# Nanobody replacements against an Aliivibrio fischeri helix-turn-helix protein

The target is a DNA binding HTH domain-containing protein from Aliivibrio fischeri.

Target sequence: MKIISNELKKHIKDYLVAHQTDPMLIVDMKWVMRATKSILIDELLMHTRGNQTKAARIAGINRGTLRSIYSNTTDES

Starting nanobody (VHH), numbered sequentially along the chain: QVQLQESGGGLVQAGGSLRLSCAASGITLKGAPLAWYRQTPGKQRERIAIIYTAGVLVYVDSVKGRFTISRDDAKNTMYLQMNSLIPEDTAVYYCNLFRLKDGRAEDFWGRGTQVTVSS

Predicted complex (target, then binder):
Amino acid sequence: MKIISNELKKHIKDYLVAHQTDPMLIVDMKWVMRATKSILIDELLMHTRGNQTKAARIAGINRGTLRSIYSNTTDES
Amino acid sequence: QVQLQESGGGLVQAGGSLRLSCAASGITLKGAPLAWYRQTPGKQRERIAIIYTAGVLVYVDSVKGRFTISRDDAKNTMYLQMNSLIPEDTAVYYCNLFRLKDGRAEDFWGRGTQVTVSS
């Protein structure tokens, strides 16, 4: 299977088409961004067994940015 | 002392339902990815459902639409509602919590609970 990106693209596109006139779209897209970051960071930390430097390198961000994302996600309760 | 304890397993007829619970002590479940895994003899343990830190729920295809993962923050307990059970769901089910604490990975597992689905 070539990629996950086609499935992600389809889901985002379908969502935007279904909700293009919905006043909640802006709130929903902020939530989608937080959800995407949470999934990526959680999976990378599990994959690297907690190696934050390696997880950040794979994600293409610095370690401080990764820690900021992780902290902000845990604070949204 | 962190402890995860599963309950609710047992013997059930095909088509039936069970609800598994995972009670946590010494740690708050909120704020960490939480998962259910299962293992059948001769196979590797597989993750079948997960709540990511931001609350997103993801399931493997074989249980999607039949199983529901949830969390009750007030009871510090995670659940797996299993409906429309089939004999292929027979396995030991484990709850799992992964977190970073002080830069160190901590990976907590329950002891497992047997689910047996008879035809």

Every structure and effect described here is a computational prediction, with no binding measured.

## 1. What do Ala54 to Thr and Gly103 to Asn do to the starting design?

Result: Computed binding is about the same, so the starting design remains the incumbent, the best so far and the base for the next mutant.

In the binder's CDR2 loop, Ala54 rests against target Trp31 and hydrogen-bonds through its backbone to target Ser38; threonine touches Ala35 instead. In CDR3, Asn103 gains a hydrogen bond to target Gln52. Binder Lys30 and Thr53 each lose a hydrogen bond, so gains and losses may cancel.

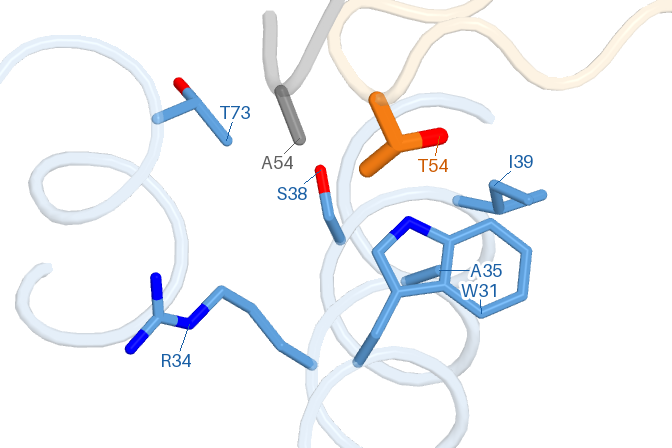
Ala54 to Thr, with the old side chain gray, the new one orange, and target residues including Trp31, Ala35 and Ser38 blue. Dashes in these pictures mark polar contacts in a single prediction; the text follows the consensus of the predictions, so the two can differ.

## 2. How does Lys30 to Arg affect the complex?

Result: Predicted stability is essentially unchanged, and the incumbent stays.

Lys30, in CDR1, lies against target Ser77 and hydrogen-bonds to its backbone. Arginine forms a salt bridge with target Glu76 instead. Both partners lie at the end of the target chain, where trading one polar contact for another seems to matter little.

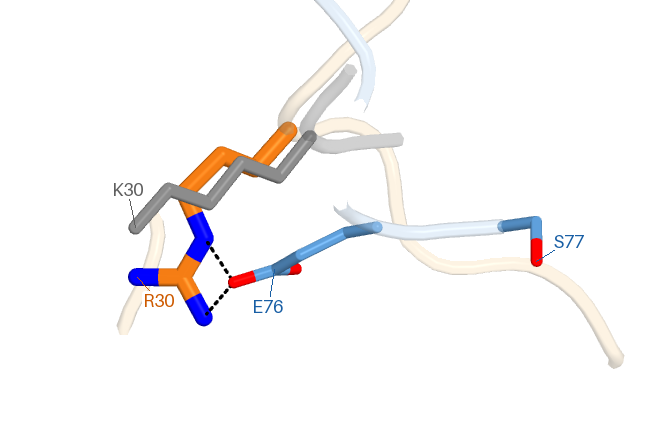
Lys30 to Arg beside target Glu76 and Ser77.

## 3. What follows from Ala54 to Ile?

Result: The replacement is predicted to stabilize the complex, and this mutant becomes the incumbent.

Where alanine met target Trp31 and Ser38, isoleucine lies along Arg34, Ala35 and Ser38 on one helix and reaches Thr73. Elsewhere, binder Pro33 gains contact with target Met46, and binder Phe98 with target Arg49. The broader nonpolar packing probably outweighs the loss of hydrogen bonds from binder positions 30, 53 and 54.

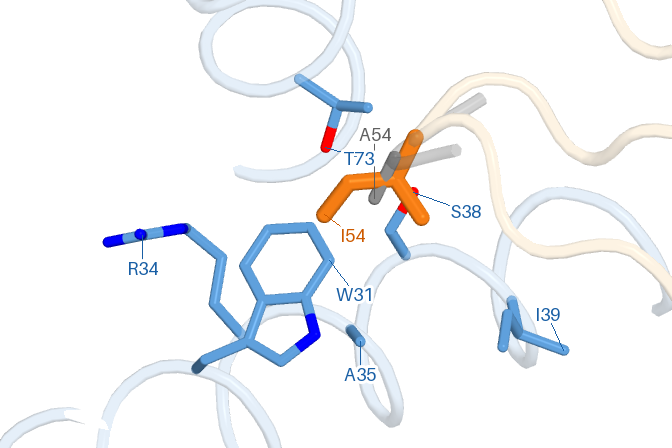
Ala54 to Ile among target Trp31, Arg34, Ala35, Ser38 and Thr73.

## 4. What happens with Ile54 to Val and Leu100 to Val?

Result: Computed binding holds level, and neither replacement is kept.

Val54 still touches target Ala35 and Ser38, and exchanges Arg34 and Thr73 for Ile39. In CDR3, Val100 retains all of leucine's target partners, Leu45, Gly50, Gln52 and Tyr70, along with the backbone hydrogen bond to Tyr70. Both sites appear to tolerate a smaller branched hydrophobic residue.

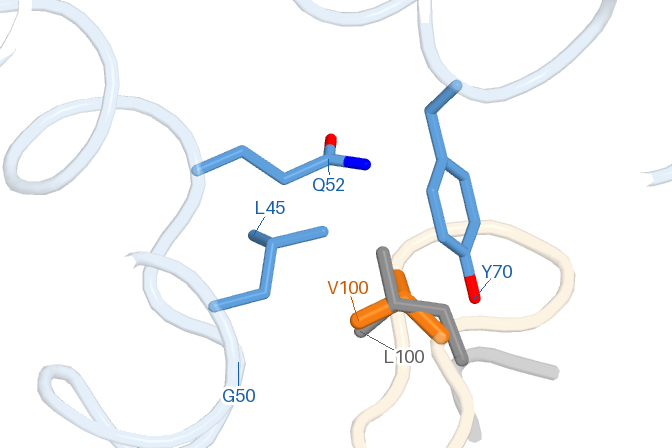
Leu100 to Val with target Leu45, Gly50, Gln52 and Tyr70.

## 5. How do Leu100 to Asp and Gly103 to Ser fare?

Result: Computed binding goes down, and the incumbent stands.

Asp100 keeps the backbone bond to target Tyr70 and the contact with Leu45, but no longer fits against Gly50, Gln52 or Tyr70. Ser103 adds hydrogen bonds to target Arg63 and Arg67, where glycine only grazed Gln52. A carboxylate is costly to strip of water in a largely nonpolar site, which makes Asp100 the likelier cause, though the two replacements are not separated.

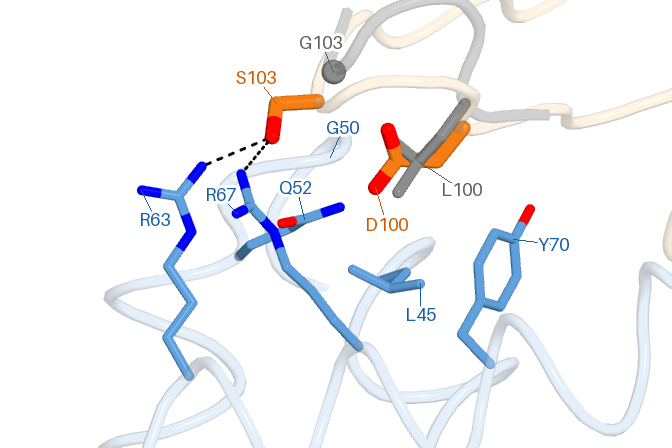
Leu100 to Asp and Gly103 to Ser near target Leu45, Gln52, Arg63, Arg67 and Tyr70.

## 6. What is the effect of Tyr52 to Lys?

Result: It is predicted to destabilize the complex greatly, and is discarded.

Tyr52, in CDR2, lies across target Ile39, Asp42 and Glu43 and hydrogen-bonds to Glu43. Lysine might seem a natural partner for those acids, but the mutant cannot be placed reliably on the target, so its contacts are unknown. A flexible charged chain presumably cannot stand in for the broad face of a ring.

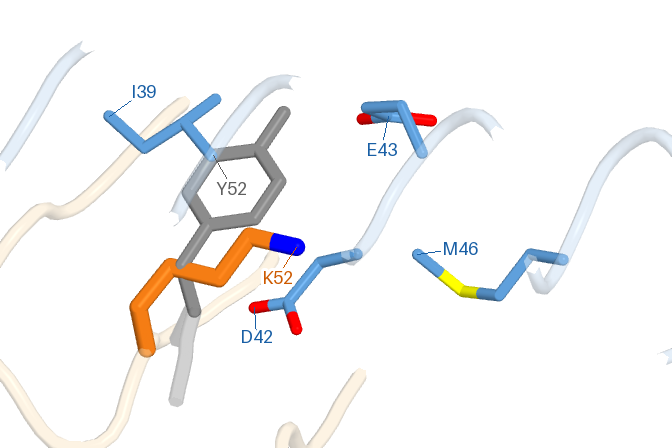
Tyr52 to Lys, laid onto the earlier design's pose, with target Ile39, Asp42, Glu43 and Met46.

## 7. Where do Tyr52 to Asn and Ala105 to Gln lead?

Result: Computed binding falls steeply, leaving the incumbent in place.

Again the binding arrangement is too uncertain to read. Ala105, in CDR3, only brushes target Arg49 and Gly50 in the incumbent, whereas Tyr52 is closely engaged. Losing the ring is therefore the more plausible explanation, although Gln105 may contribute.

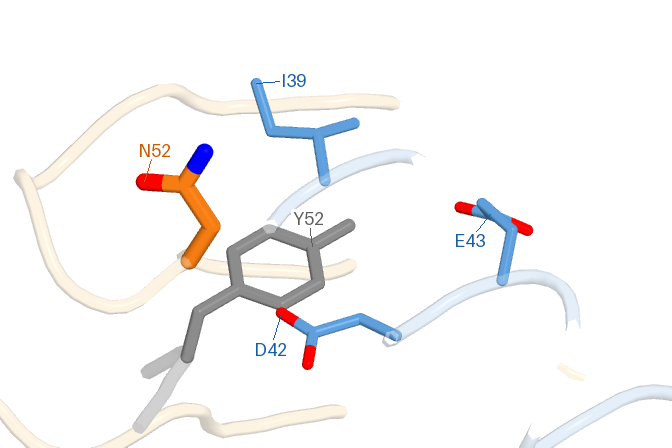
Tyr52 to Asn with target Ile39, Asp42 and Glu43.

## 8. What comes of Pro33 to Phe and Val56 to Met?

Result: The complex is predicted to be about as stable as before, and the incumbent is retained.

Phe33, in CDR1, meets the same target residues as proline, Asp42 and Met46. Met56, in CDR2, keeps target Ile39 but loses Trp31. Nearby, binder Thr53 gains a hydrogen bond to target Ser38 and loses touch with Thr73. The larger side chains find no new partners, which may be why their bulk brings no benefit.

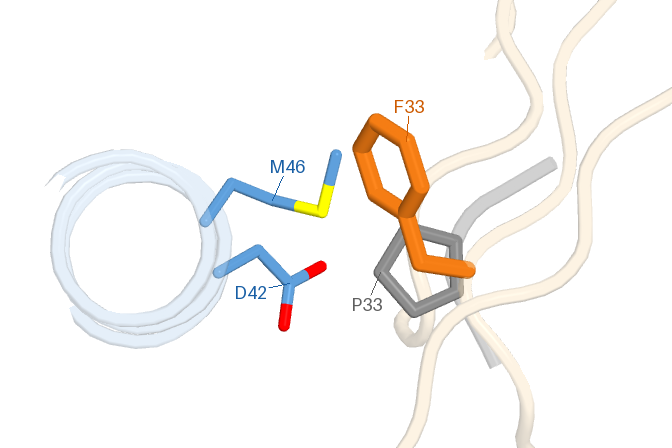
Pro33 to Phe beside target Asp42 and Met46.

## 9. How does the complex respond to Leu100 to Ile?

Result: Computed binding hardly moves, so Leu100 stays.

Isoleucine preserves the packing against target Leu45, Gly50 and Tyr70 and the backbone bond to Tyr70, giving up only Gln52. The exact branching seems to matter less here than hydrophobic character.

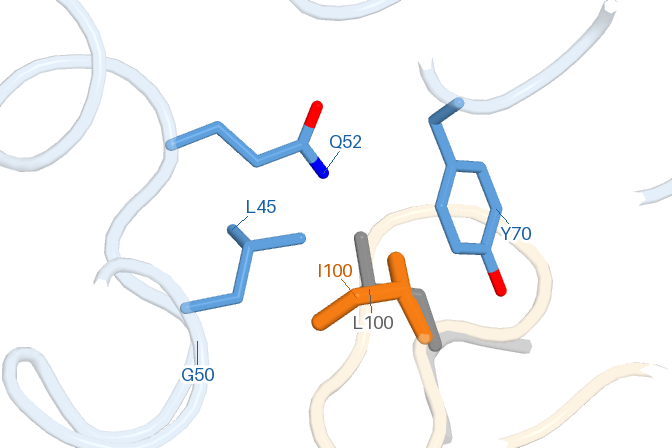
Leu100 to Ile with target Leu45, Gly50, Gln52 and Tyr70.

## 10. What do Pro33 to Leu and Tyr52 to Asn do together?

Result: The pair is predicted to destabilize the complex severely, and is dropped.

Leu33 keeps proline's contacts with target Asp42 and Met46. Asn52 hydrogen-bonds to target Ser38 and Asp42, but the ring's packing across Ile39, Asp42 and Glu43 is gone, and binder Thr53 loses its hydrogen bonds to Asp42. Each mutant so far that removes the ring fares far worse, suggesting that new polar contacts cannot make up for it.

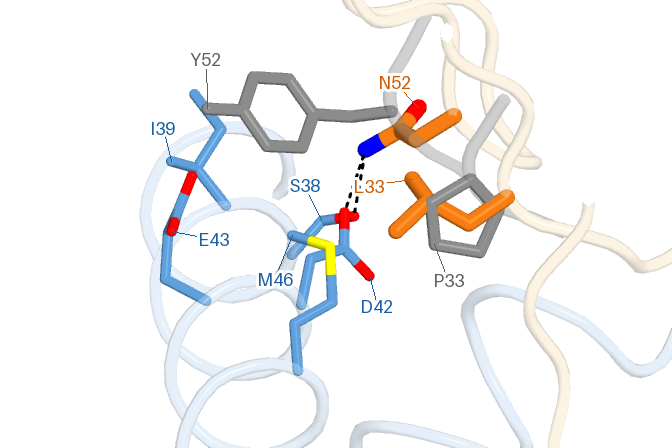
Tyr52 to Asn and Pro33 to Leu along target Ser38, Ile39, Asp42, Glu43 and Met46.

## 11. What about Ile54 to Lys with Gly103 to Ile?

Result: Computed binding drops sharply, and the incumbent is unchanged.

Lys54 still touches target Ala35 and Thr73, but it brings a positive charge close to Arg34, against which isoleucine packed. Ile103 only skims target Gln52, Arg63 and Arg67. Charge repulsion at position 54 is a reasonable inference, though a cost from replacing the flexible glycine cannot be excluded.

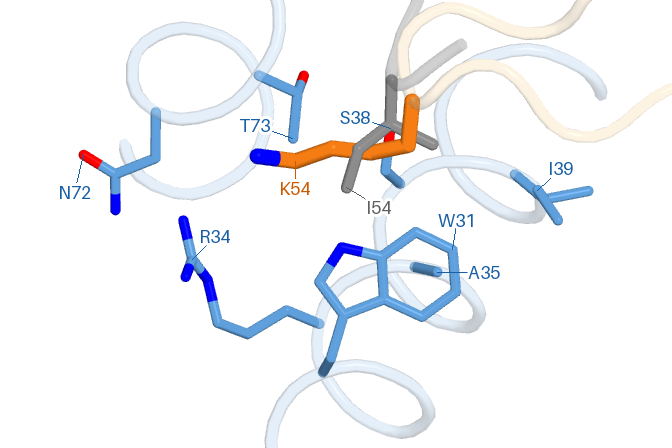
Ile54 to Lys among target Arg34, Ala35, Ser38 and Thr73.

## 12. What does Leu100 to Phe change?

Result: Predicted stability stays about level, and the replacement is not adopted.

Phenylalanine meets the same target residues, Leu45, Gly50, Gln52 and Tyr70, and keeps the backbone bond, while binder Phe98 loses its contact with target Arg49. The site apparently has room for a ring without rewarding it.

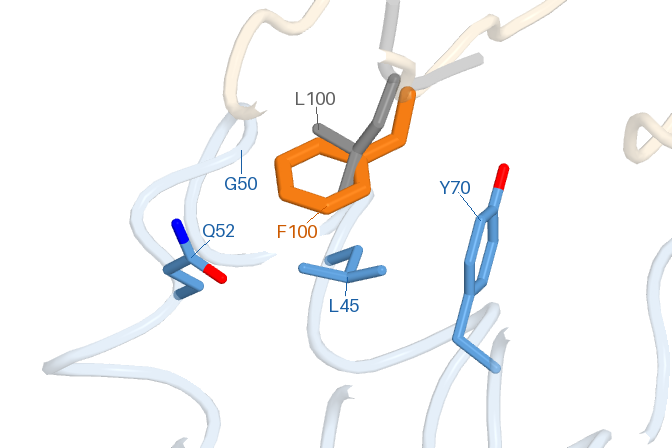
Leu100 to Phe with target Leu45, Gly50, Gln52 and Tyr70.

## 13. How does Ile54 to Asn compare with the incumbent?

Result: Computed binding goes down, so Ile54 is retained.

Asparagine hydrogen-bonds to the backbone of target Ala35 and touches Ser38, but gives up isoleucine's packing against Arg34, Ala35 and Thr73. The two side chains are similar in size, so this single replacement suggests that nonpolar coverage is worth more here than a hydrogen bond.

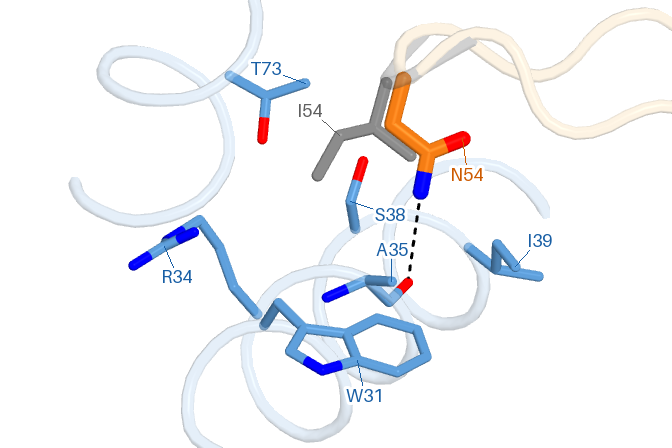
Ile54 to Asn near target Arg34, Ala35, Ser38 and Thr73.

## 14. What happens when Thr53 to Tyr accompanies Leu100 to Trp?

Result: A large destabilization is predicted, and neither replacement goes forward.

In CDR2, Tyr53 keeps the backbone bond to target Asp42 but loses threonine's side-chain bond to it, as well as the packing against Thr73 and Thr74. Trp100 reaches target Arg67 but loses Gly50 and the backbone bond to Tyr70. Either residue may be too large for its site, and their shares of the loss cannot be told apart.

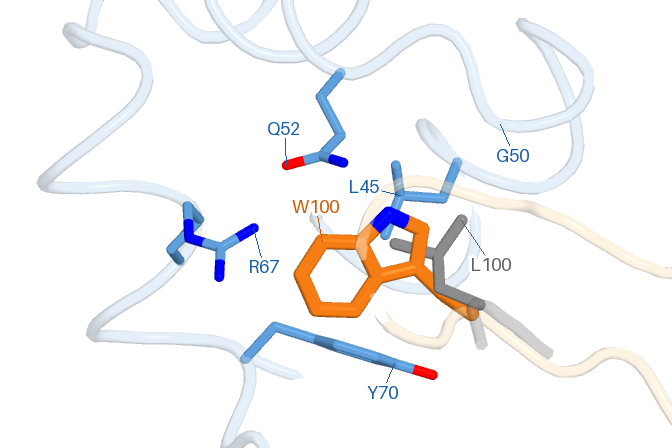
Leu100 to Trp with target Leu45, Gly50, Gln52, Arg67 and Tyr70.

## 15. What is the effect of Pro33 to Thr and Arg99 to Gln?

Result: Computed binding goes up, and both replacements join Ile54 in the new incumbent.

Thr33 keeps contact with target Met46 and lets go of Asp42. Position 99, in CDR3, makes only glancing contact with target Tyr70 before and after. Binder Thr53 gains a hydrogen bond to target Ser38 and packing against Asp42, but the same shifts occur in mutant 8 without benefit. The contacts thus do not explain the gain, and neither replacement can be credited alone.

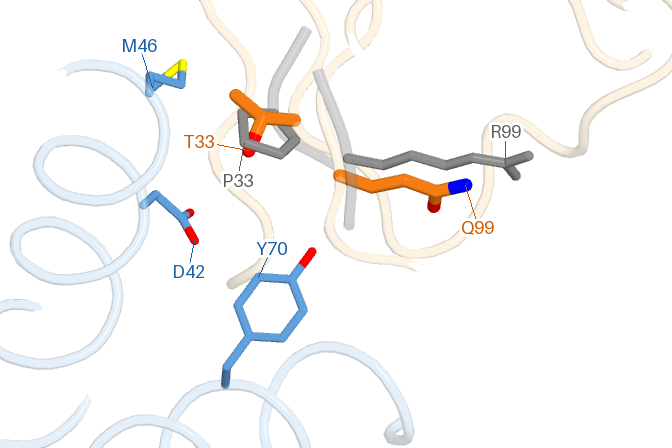
Pro33 to Thr and Arg99 to Gln with target Asp42, Met46 and Tyr70.

## 16. Where does Thr53 to Ile lead?

Result: This replacement is predicted to destabilize the complex, and Thr53 stays.

Isoleucine keeps the backbone bond to target Asp42 and adds contacts with Tyr70 and Thr73. It lacks a hydroxyl, however, so the side-chain hydrogen bonds to target Ser38 and Asp42 disappear. In contrast to neighbouring position 54, polar bonding here seems to count for more than extra packing.

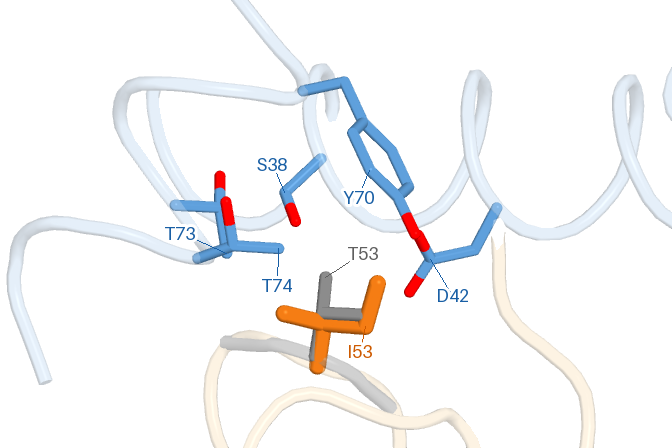
Thr53 to Ile among target Ser38, Asp42, Tyr70, Thr73 and Thr74.

## 17. What follows from Tyr52 to Phe?

Result: Computed binding is much the same, and the incumbent holds.

Phenylalanine loses the hydrogen bond to target Glu43 but still covers Ile39, Asp42 and Glu43. Set beside the lysine and asparagine mutants, this points to the ring as the important part of tyrosine, with the hydroxyl dispensable.

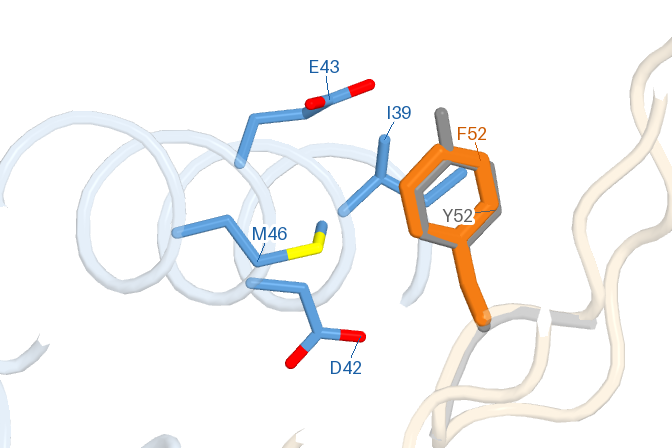
Tyr52 to Phe with target Ile39, Asp42, Glu43 and Met46.

## 18. How do Tyr52 to Phe and Leu100 to Val fare?

Result: Together they are predicted to stabilize the complex, and the mutant becomes the incumbent.

Phe52 and Val100 keep their predecessors' packing partners, and the hydrogen bond to target Glu43 is again lost. Elsewhere, binder Thr53 gains packing and a hydrogen bond with target Thr73, target Trp31 touches binder Ile54 in place of Val56, and binder Gly103 loses a backbone bond to target Gln52.

Phe52 alone makes no clear difference, and Val100 appears earlier only in a neutral pair on another background. The gain may come from a small resettling of CDR2, but whether it needs both replacements is unresolved.

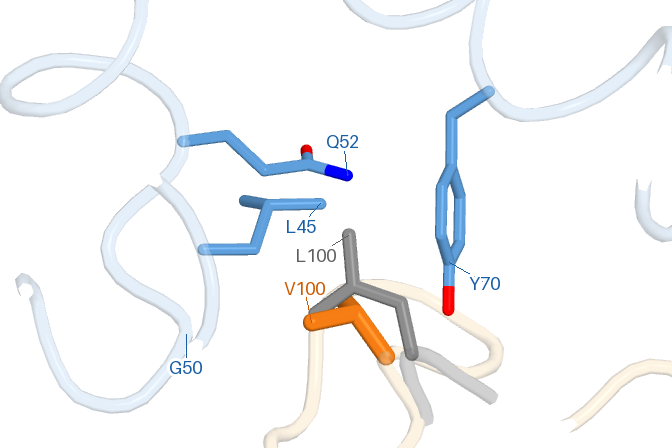
Leu100 to Val against target Leu45, Gly50, Gln52 and Tyr70.

## What does this target want from a binder?

The best design overall is mutant 18, which carries Pro33 to Thr, Tyr52 to Phe, Ala54 to Ile, Arg99 to Gln and Leu100 to Val. Its computed binding is far above that of the starting design, and its interface is predicted with confidence.

Final sequence: QVQLQESGGGLVQAGGSLRLSCAASGITLKGATLAWYRQTPGKQRERIAIIFTIGVLVYVDSVKGRFTISRDDAKNTMYLQMNSLIPEDTAVYYCNLFQVKDGRAEDFWGRGTQVTVSS

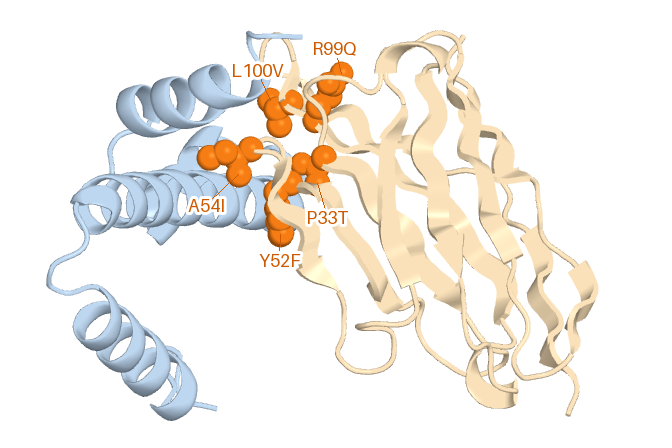
The whole final complex, with the target pale blue, the binder pale orange and the side chains that differ from the start as orange spheres.

The predictions favor a CDR2 that fits closely along the target helix running from Trp31 to Met46. Binder position 52 does best with an aromatic ring, Phe or Tyr, over target Ile39, Asp42 and Glu43. Position 53 favors threonine, whose small hydroxyl-bearing side chain can bond to target Ser38, Asp42 and Thr73. Position 54 favors a branched hydrophobic residue, with isoleucine spanning target Trp31, Arg34, Ala35, Ser38 and Thr73.

In CDR3, position 100 accepts Val, Leu, Ile or Phe against target Leu45, Gly50 and Tyr70, each preserving the backbone bond to Tyr70. Binder Thr33, Ile50 and Phe98 gather around target Met46, and framework Arg47 forms a salt bridge with target Glu43, although positions 47, 50 and 98 are never varied.

The predictions disfavor removing the ring at 52, replacing the threonine at 53 with Ile, and putting Asn at 54. On the less direct evidence of paired replacements, they also disfavor a positive charge beside target Arg34, a large ring at 53, and Asp or Trp at 100. New hydrogen bonds or salt bridges at the periphery bring no evident gain in computed binding, so the central packing and the bonds of Thr53 are the features to preserve first.